Engineer: A lone glycine, with no side chain to cover its backbone, sits in a helix at the site on our target, a bacterial RNA polymerase alpha chain domain protein from Aneurinibacillus.

The target sequence is MEVDTKELLIELEAIRSVLTKKFGEGILVDIELEKRIVRKNKYVQEGLDKYAKTINVEDIGLPSRIRNRLKRKGIETVYELVKMTEHEFYSIPNFGDKAVVEVNDILKTYGLSLSFVGVFEQEELPL

The starting minibinder, 64 residues long, is SREEFRRRVLRFIAKLDRLIEKARRKYSPEEVEQIKEALKFNIENLRPYLTEEEYEKAMRKLSQ

Modelled complex:
Amino acid sequence: MEVDTKELLIELEAIRSVLTKKFGEGILVDIELEKRIVRKNKYVQEGLDKYAKTINVEDIGLPSRIRNRLKRKGIETVYELVKMTEHEFYSIPNFGDKAVVEVNDILKTYGLSLSFVGVFEQEELPL
Amino acid sequence: SREEFRRRVLRFIAKLDRLIEKARRKYSPEEVEQIKEALKFNIENLRPYLTEEEYEKAMRKLSQ
């Protein structure tokens, strides 16, 4: 049994016609708009990363016990702090859920948050 | 609390000029513009905590 390429092309054109009739040619605009959103988000994230690299963890008002522990672990910039994994963060002596809240509340005032927690998803945590 | 968070946001806005100048010493002008655009996005996310005047002040600092 041989594949009829002409018949396959007819089927593909019929599918395209049905999709255009159901959704209109606006579906192509929606895809282009979504691509713009994705590119903008990447550009913004790159800017936030660069910004976080200019800020020293000693300068954002963290409690001394937290700041000193981060310094001992070699965390100097806010970028390094926000990119810590959950495992790395909780491995620091005396760092628990309270430390997560304290650190994240301060980071949020700079428009940042711990990556493992997520941006502005903390309605359960004190603001 | 919401009011404490808002006060910290206002202190951040007050520091923007110093933070941008620090970025200028480390990054190219094009990268500083990228940082400013990212900070504008942050300020938009913080808008529910700001008066119109506070928002406009922050945006003016990021447009210089």
């Amino acid at each position: 049994m041989e594949v009829d390429t002409k018949e396959l092309l007819i089927e593909l054109e019929a599918i395209r016609s049905v999709l255009t009739k159901k959704f209109g040619e606006g579906i192509l605009v929606d895809i282009e708009l979504e691509k713009r959103i994705v590119r903008k988000n990447k550009y913004v994230q790159e800017g936030l990363d660069k910004y976080a690299k200019t800020i020293n963890v000693e300068d954002i008002g963290l409690p001394s016990r937290i700041r000193n522990r981060l310094k001992r672990k070699g965390i100097e910039t806010v970028y390094e702090l926000v990119k810590m994994t959950e495992h790395e963060f909780y491995s620091i002596p005396n760092f628990g859920d309270k430390a997560v809240v304290e650190v994240n509340d301060i980071l949020k005032t700079y428009g940042l948050s711990l990556s493992f927690v997520g941006v502005f998803e903390q309605e359960e945590l004190p603001l | 609390s919401r009011e404490e968070f808002r006060r910290r946001v206002l202190r951040f806005i007050a520091k923007l000029d110093r933070l941008i100048e620090k970025a200028r010493r480390k990054y190219s002008p094009e990268e500083v513009e990228q940082i400013k655009e990212a900070l504008k996005f942050n300020i938009e996310n913080l808008r529910p905590y700001l008066t119109e005047e506070e928002y406009e002040k922050a945006m003016r600092k990021l447009s210089q």

Analyst: Every structure and binding effect here comes from computation, not measurement. Each step mutates the working design, the best binder so far, and only predicted improvements carry forward.

Engineer: How does mutating leucine 46 to valine, in the binder's second helix, compare with the start?

Analyst: It is predicted to outperform it by far, and becomes the working design. The start has no reliable pose, whereas this variant docks with Val46 against the target's Leu127. The shorter side chain may fit better, but there are no earlier contacts to compare.

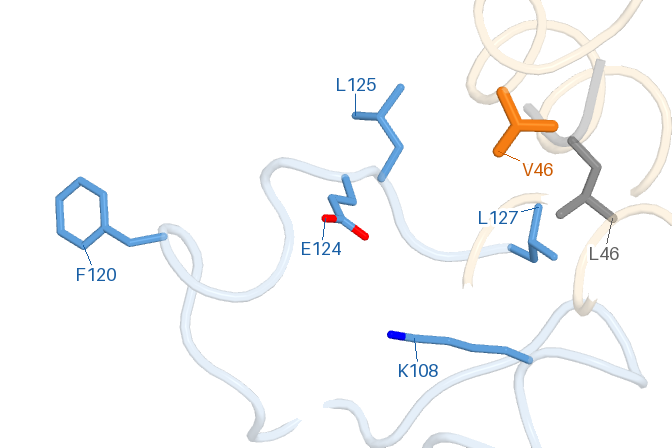
Leucine 46 to valine, with the old side chain gray, the new one orange, and target Lys108, Phe120, Glu124, Leu125 and Leu127 blue. Dashes in these pictures mark polar contacts in a single prediction; some don't hold up in repeat predictions, and the text doesn't count them.

Engineer: Does isoleucine 35 to threonine, in the same helix, make a weaker or stronger partner?

Analyst: Much weaker, the prediction says. Ile35 rests on target Gly47, Lys50 and Tyr51, and threonine no longer reaches the glycine. The binder's Arg8 also loses its salt bridge to target Asp105. The hollow over Gly47 probably needs isoleucine's nonpolar bulk.

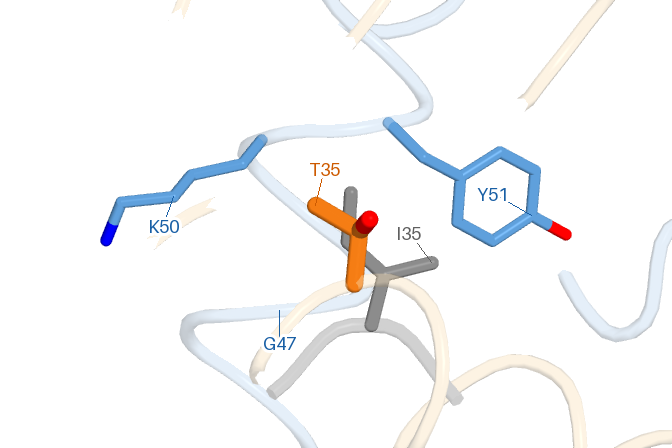
Isoleucine 35 to threonine, beside target Gly47, Lys50 and Tyr51.

Engineer: Tell me whether isoleucine 35 to threonine together with alanine 38 to glycine affects binding.

Analyst: It seems to: predicted binding weakens. Thr35 keeps only target Tyr51. Ala38 sits against target Val44, Gly47 and Leu48, while Gly38 just grazes Val44 and Leu48. The loss is milder than with threonine alone, so glycine may offset some harm.

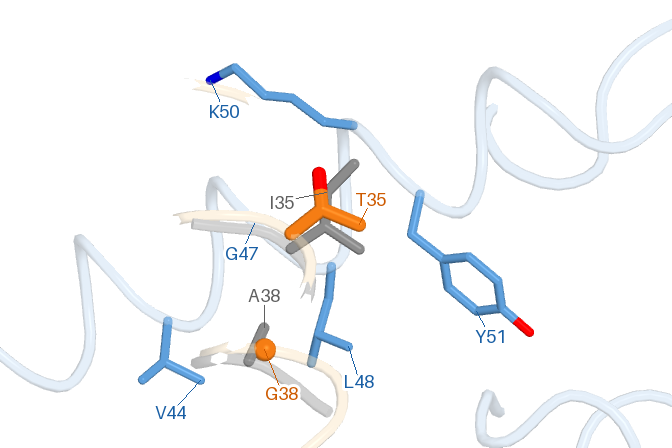
Isoleucine 35 to threonine and alanine 38 to glycine, with target Val44, Gly47, Leu48, Lys50 and Tyr51.

Engineer: Do arginine 8 to tyrosine and alanine 38 to glutamate make the binder stick better?

Analyst: No, modelled binding is far worse, with no dependable pose. Arg8, in the first helix, pairs with target Asp105, hydrogen bonds to its backbone and lies along Lys108 and Thr109. Tyrosine gives up that positive charge, while glutamate brings a negative one to a nonpolar patch. Either could be responsible.

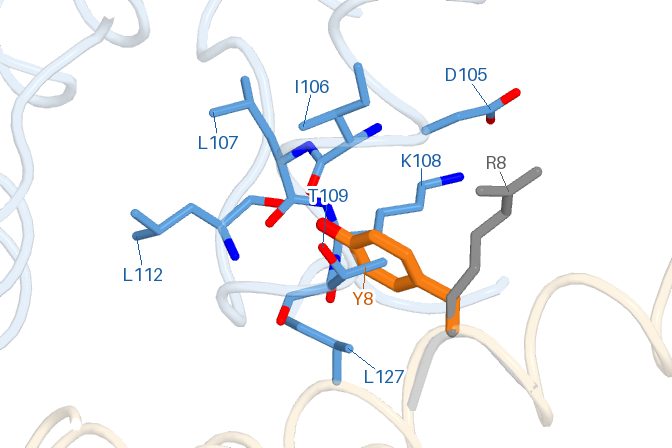
Arginine 8 to tyrosine, overlaid on the earlier pose, with target Asp105, Lys108 and Thr109.

Engineer: How does valine 9 to isoleucine with alanine 38 to isoleucine compare with the working design?

Analyst: It falls far short in predicted affinity and finds no settled placement. Val9, in the first helix, only brushes target Leu127, whereas Ala38 faces the target helix at Gly47. Crowding at 38 seems the likelier cause, though this step doesn't isolate it.

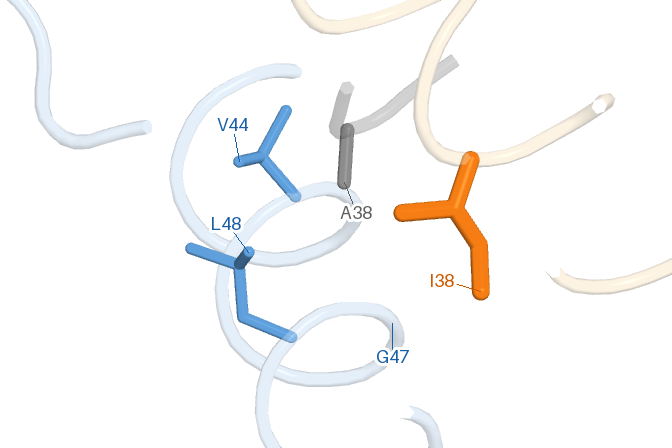
Alanine 38 to isoleucine, with target Val44, Gly47 and Leu48.

Engineer: Is the leucine 39 to arginine variant a weaker or stronger partner?

Analyst: Far weaker, as computed. Leu39, in the second helix, leans on target Tyr51, and with arginine no convincing pose emerges. That aromatic surface presumably suits a compact hydrocarbon better than a long, charged chain.

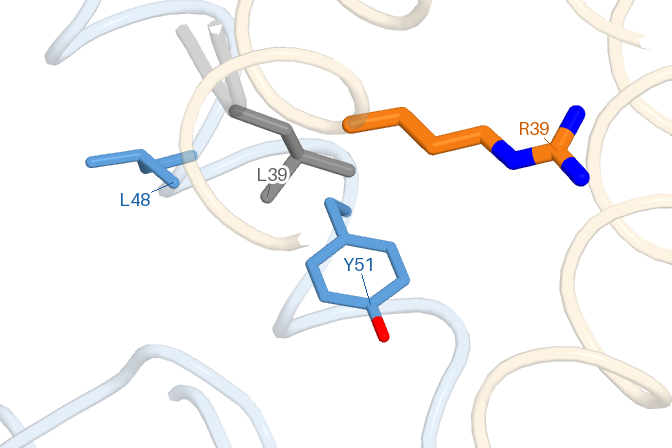
Leucine 39 to arginine, near target Leu48 and Tyr51.

Engineer: Does alanine 38 to tyrosine, on its own, affect binding?

Analyst: It seems to: predicted binding weakens sharply, and the pose becomes uncertain. Where alanine's methyl meets target Val44, Gly47 and Leu48, a ring probably holds the helices apart. Here position 38 alone accounts for the loss.

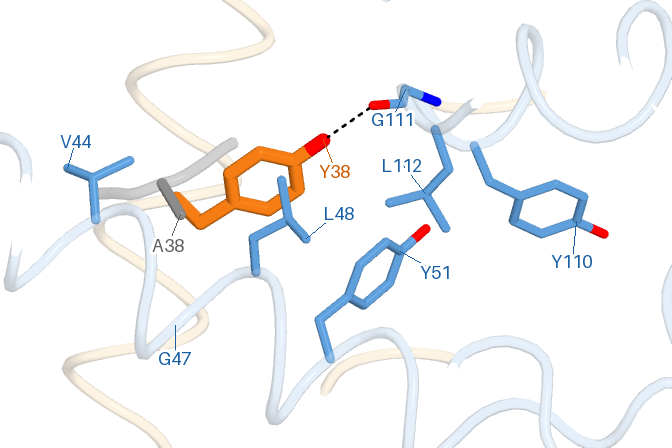
Alanine 38 to tyrosine, with target residues including Val44, Gly47, Leu48 and Tyr51.

Engineer: Does lysine 15 to leucine, in the first helix, tighten binding?

Analyst: No, it is expected to make binding much worse. Lys15 lies against target Tyr110, but leucine makes no lasting contact, and the binder's Arg8 leaves target Lys108. Leucine is more hydrophobic, yet may lack the necessary reach.

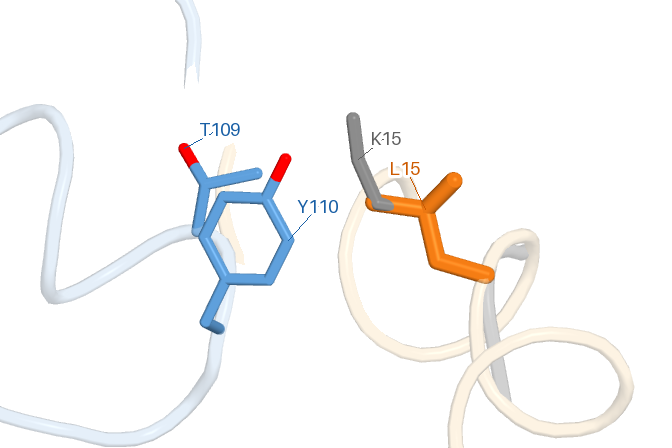
Lysine 15 to leucine, beside target Thr109 and Tyr110.

Engineer: How does asparagine 42 to phenylalanine measure up against the working design?

Analyst: It falls far below it in the predictions, without a trustworthy pose. Asn42, in the second helix, hydrogen bonds to the backbone of target Gly111 and touches Leu127. Phenylalanine's side chain cannot make that bond and may also be too large.

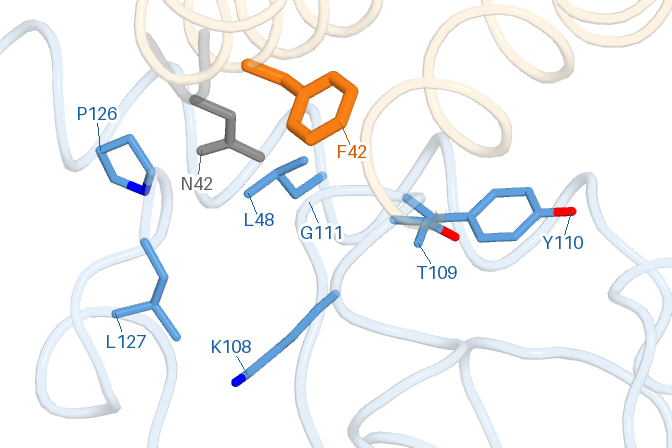
Asparagine 42 to phenylalanine, with target residues including Leu48, Tyr110, Gly111 and Leu127.

Engineer: Is the binder weaker or stronger with lysine 15 to glycine?

Analyst: Much weaker, as modelled. The contact with target Tyr110 disappears again, and binder Arg8 and Arg11 lose the Asp105 salt bridge and Thr109 contact respectively. Gains elsewhere, including binder Phe12 on target Tyr51, don't compensate. Both replacements suggest that lysine's length or charged tip matters.

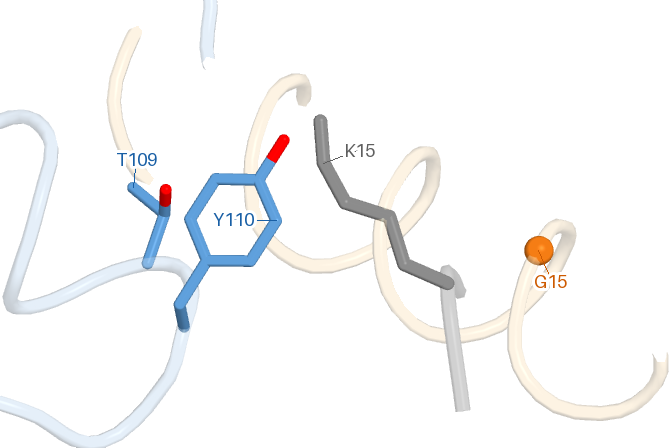
Lysine 15 to glycine, beside target Thr109 and Tyr110.

Engineer: Tell me whether lysine 26 to glutamate changes binding.

Analyst: It appears to: computed binding drops steeply. Lys26, ending the first helix, hydrogen bonds to the backbone of target Lys53 and rests on Thr54. Glutamate only skims them, probably because it cannot donate a hydrogen bond to a backbone carbonyl. The binder's Arg8 salt bridge goes too.

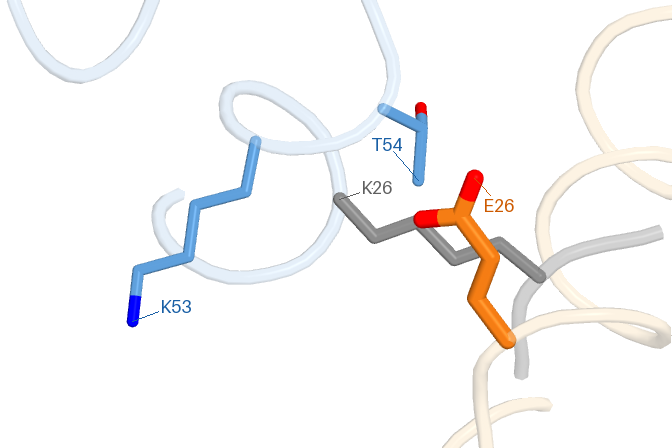
Lysine 26 to glutamate, near target Lys53 and Thr54.

Engineer: Does phenylalanine 41 to lysine make the binder stick better?

Analyst: No, predicted binding is far worse, and no clear pose remains. Phe41, in the second helix, covers target Val44. A flexible, charged lysine is probably a poor cover for that nonpolar side chain.

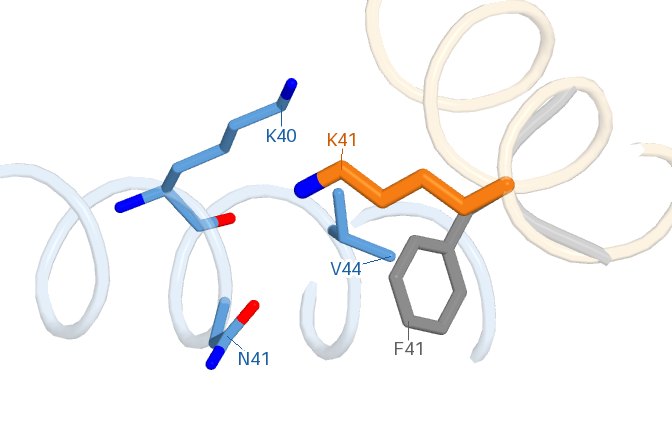
Phenylalanine 41 to lysine, overlaid on the earlier pose, with target Lys40, Asn41 and Val44.

Engineer: How does phenylalanine 5 to tryptophan with tyrosine 27 to phenylalanine compare with the working design?

Analyst: It outperforms it in predicted affinity, so both mutations join Val46. In the first helix, Trp5 keeps target Lys108 and trades Leu125 for Glu124 and Leu127. In the loop, Phe27 still lies on target Lys50 and Thr54, without tyrosine's hydrogen bond to the Lys50 backbone. Binder Lys15 gains hydrogen bonds to target Thr109, and binder Asn42 meets target Leu48. The helices may be seating better, but neither mutation can take the credit alone.

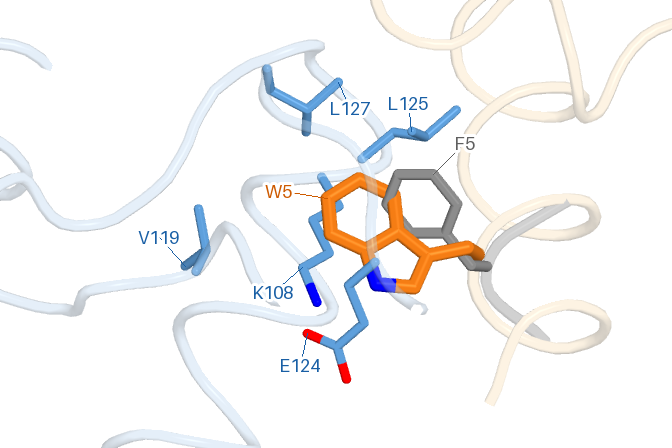
Phenylalanine 5 to tryptophan, with target Lys108, Val119, Glu124, Leu125 and Leu127.

Engineer: Does alanine 38 to glycine, by itself, make a weaker or stronger partner?

Analyst: Stronger, the prediction suggests, and it carries forward. Without the methyl, position 38 leaves target Gly47 and only grazes Val44 and Leu48. Binder Arg8 gains a hydrogen bond to the backbone of target Asp105, while binder Glu31 loses its salt bridge to target Lys50. Those contacts don't clearly explain the gain. Glycine usually costs helix stability, but here it may ease a tight fit against the target.

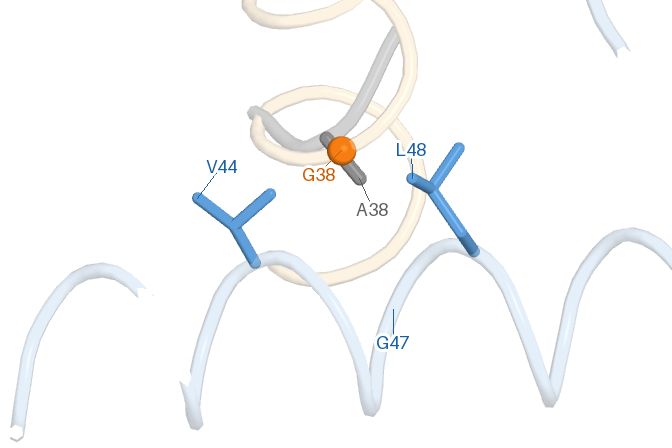
Alanine 38 to glycine, with target Val44, Gly47 and Leu48.

Engineer: Do phenylalanine 12 to histidine and glutamate 37 to aspartate affect binding?

Analyst: They don't appear to: predicted binding is about the same, so neither is kept. Phe12, in the first helix, lies on target Thr109, Tyr110 and Gly111. In a shifted pose, His12 touches target Tyr51 and Tyr110 and hydrogen bonds to Tyr51 and the Thr109 backbone. In the second helix, Asp37 keeps glutamate's contact with target Tyr43 and adds a hydrogen bond. But binder Arg8 lets go of target Asp105, which may cancel the gains.

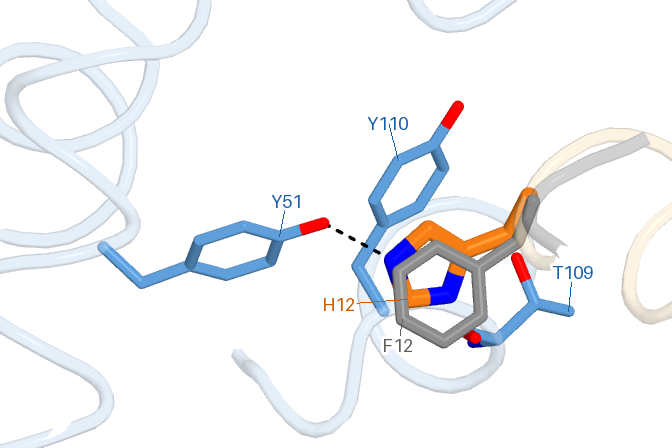
Phenylalanine 12 to histidine, with the old binder overlaid on the new pose, beside target Tyr51, Thr109 and Tyr110.

Engineer: Does glutamine 34 to serine improve the binder's hold?

Analyst: No, modelled binding is worse. Gln34, in the second helix, spans target Tyr43, Glu46 and Gly47, hydrogen bonding to Glu46, Lys50 and the Tyr43 backbone. Serine bonds to Tyr43 and the Gly47 backbone but loses Glu46 and Lys50, probably because it is too short.

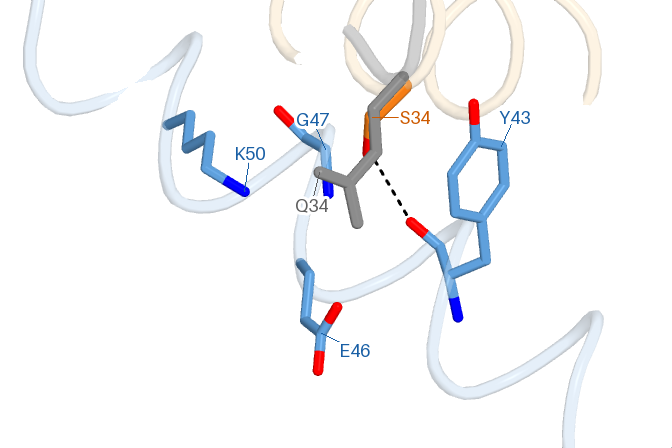
Glutamine 34 to serine, with target Tyr43, Glu46, Gly47 and Lys50.

Engineer: Which design comes out best overall?

Analyst: The one combining leucine 46 to valine, phenylalanine 5 to tryptophan, tyrosine 27 to phenylalanine and alanine 38 to glycine. It is predicted to bind far better than the start, with a confidently modelled interface.

Its sequence is SREEWRRRVLRFIAKLDRLIEKARRKFSPEEVEQIKEGLKFNIENVRPYLTEEEYEKAMRKLSQ

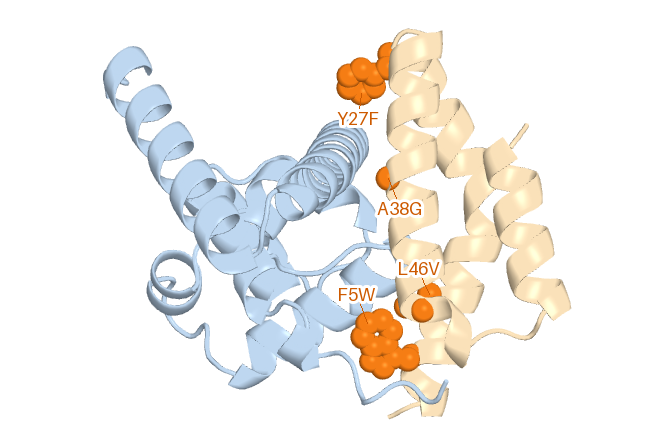
The final complex, with the target pale blue, the binder pale orange and the side chains that differ from the start as orange spheres.

Engineer: What does this target want from a binder?

Analyst: The predictions favor a second helix lying close against the target around Gly47. Binder position 38 should be tiny: glycine does best, and every variant with something larger than alanine there loses its pose. Around it, they favor nonpolar Ile35, Leu39 and Phe41 to cover target Gly47, Tyr51 and Val44, with the amides of binder Gln34 and Asn42 supplying hydrogen bonds. Valine is preferred to leucine at binder position 46, though it makes no steady contact in the final complex.

On the first helix, they favor long, positive side chains: Arg8 for target Asp105, Lys15 for target Thr109 and Tyr110, and Lys26 for the backbone of target Lys53. The case for Arg8 is indirect, since it is never mutated alone. Binder Trp5 and Phe27 are favored as a pair, while His12 with Asp37 is merely tolerated.

The predictions argue against bulk at binder positions 38 and 42, polar or charged replacements at 35, 39 and 41, shorter side chains at 15 and 34, and a negative charge at 26.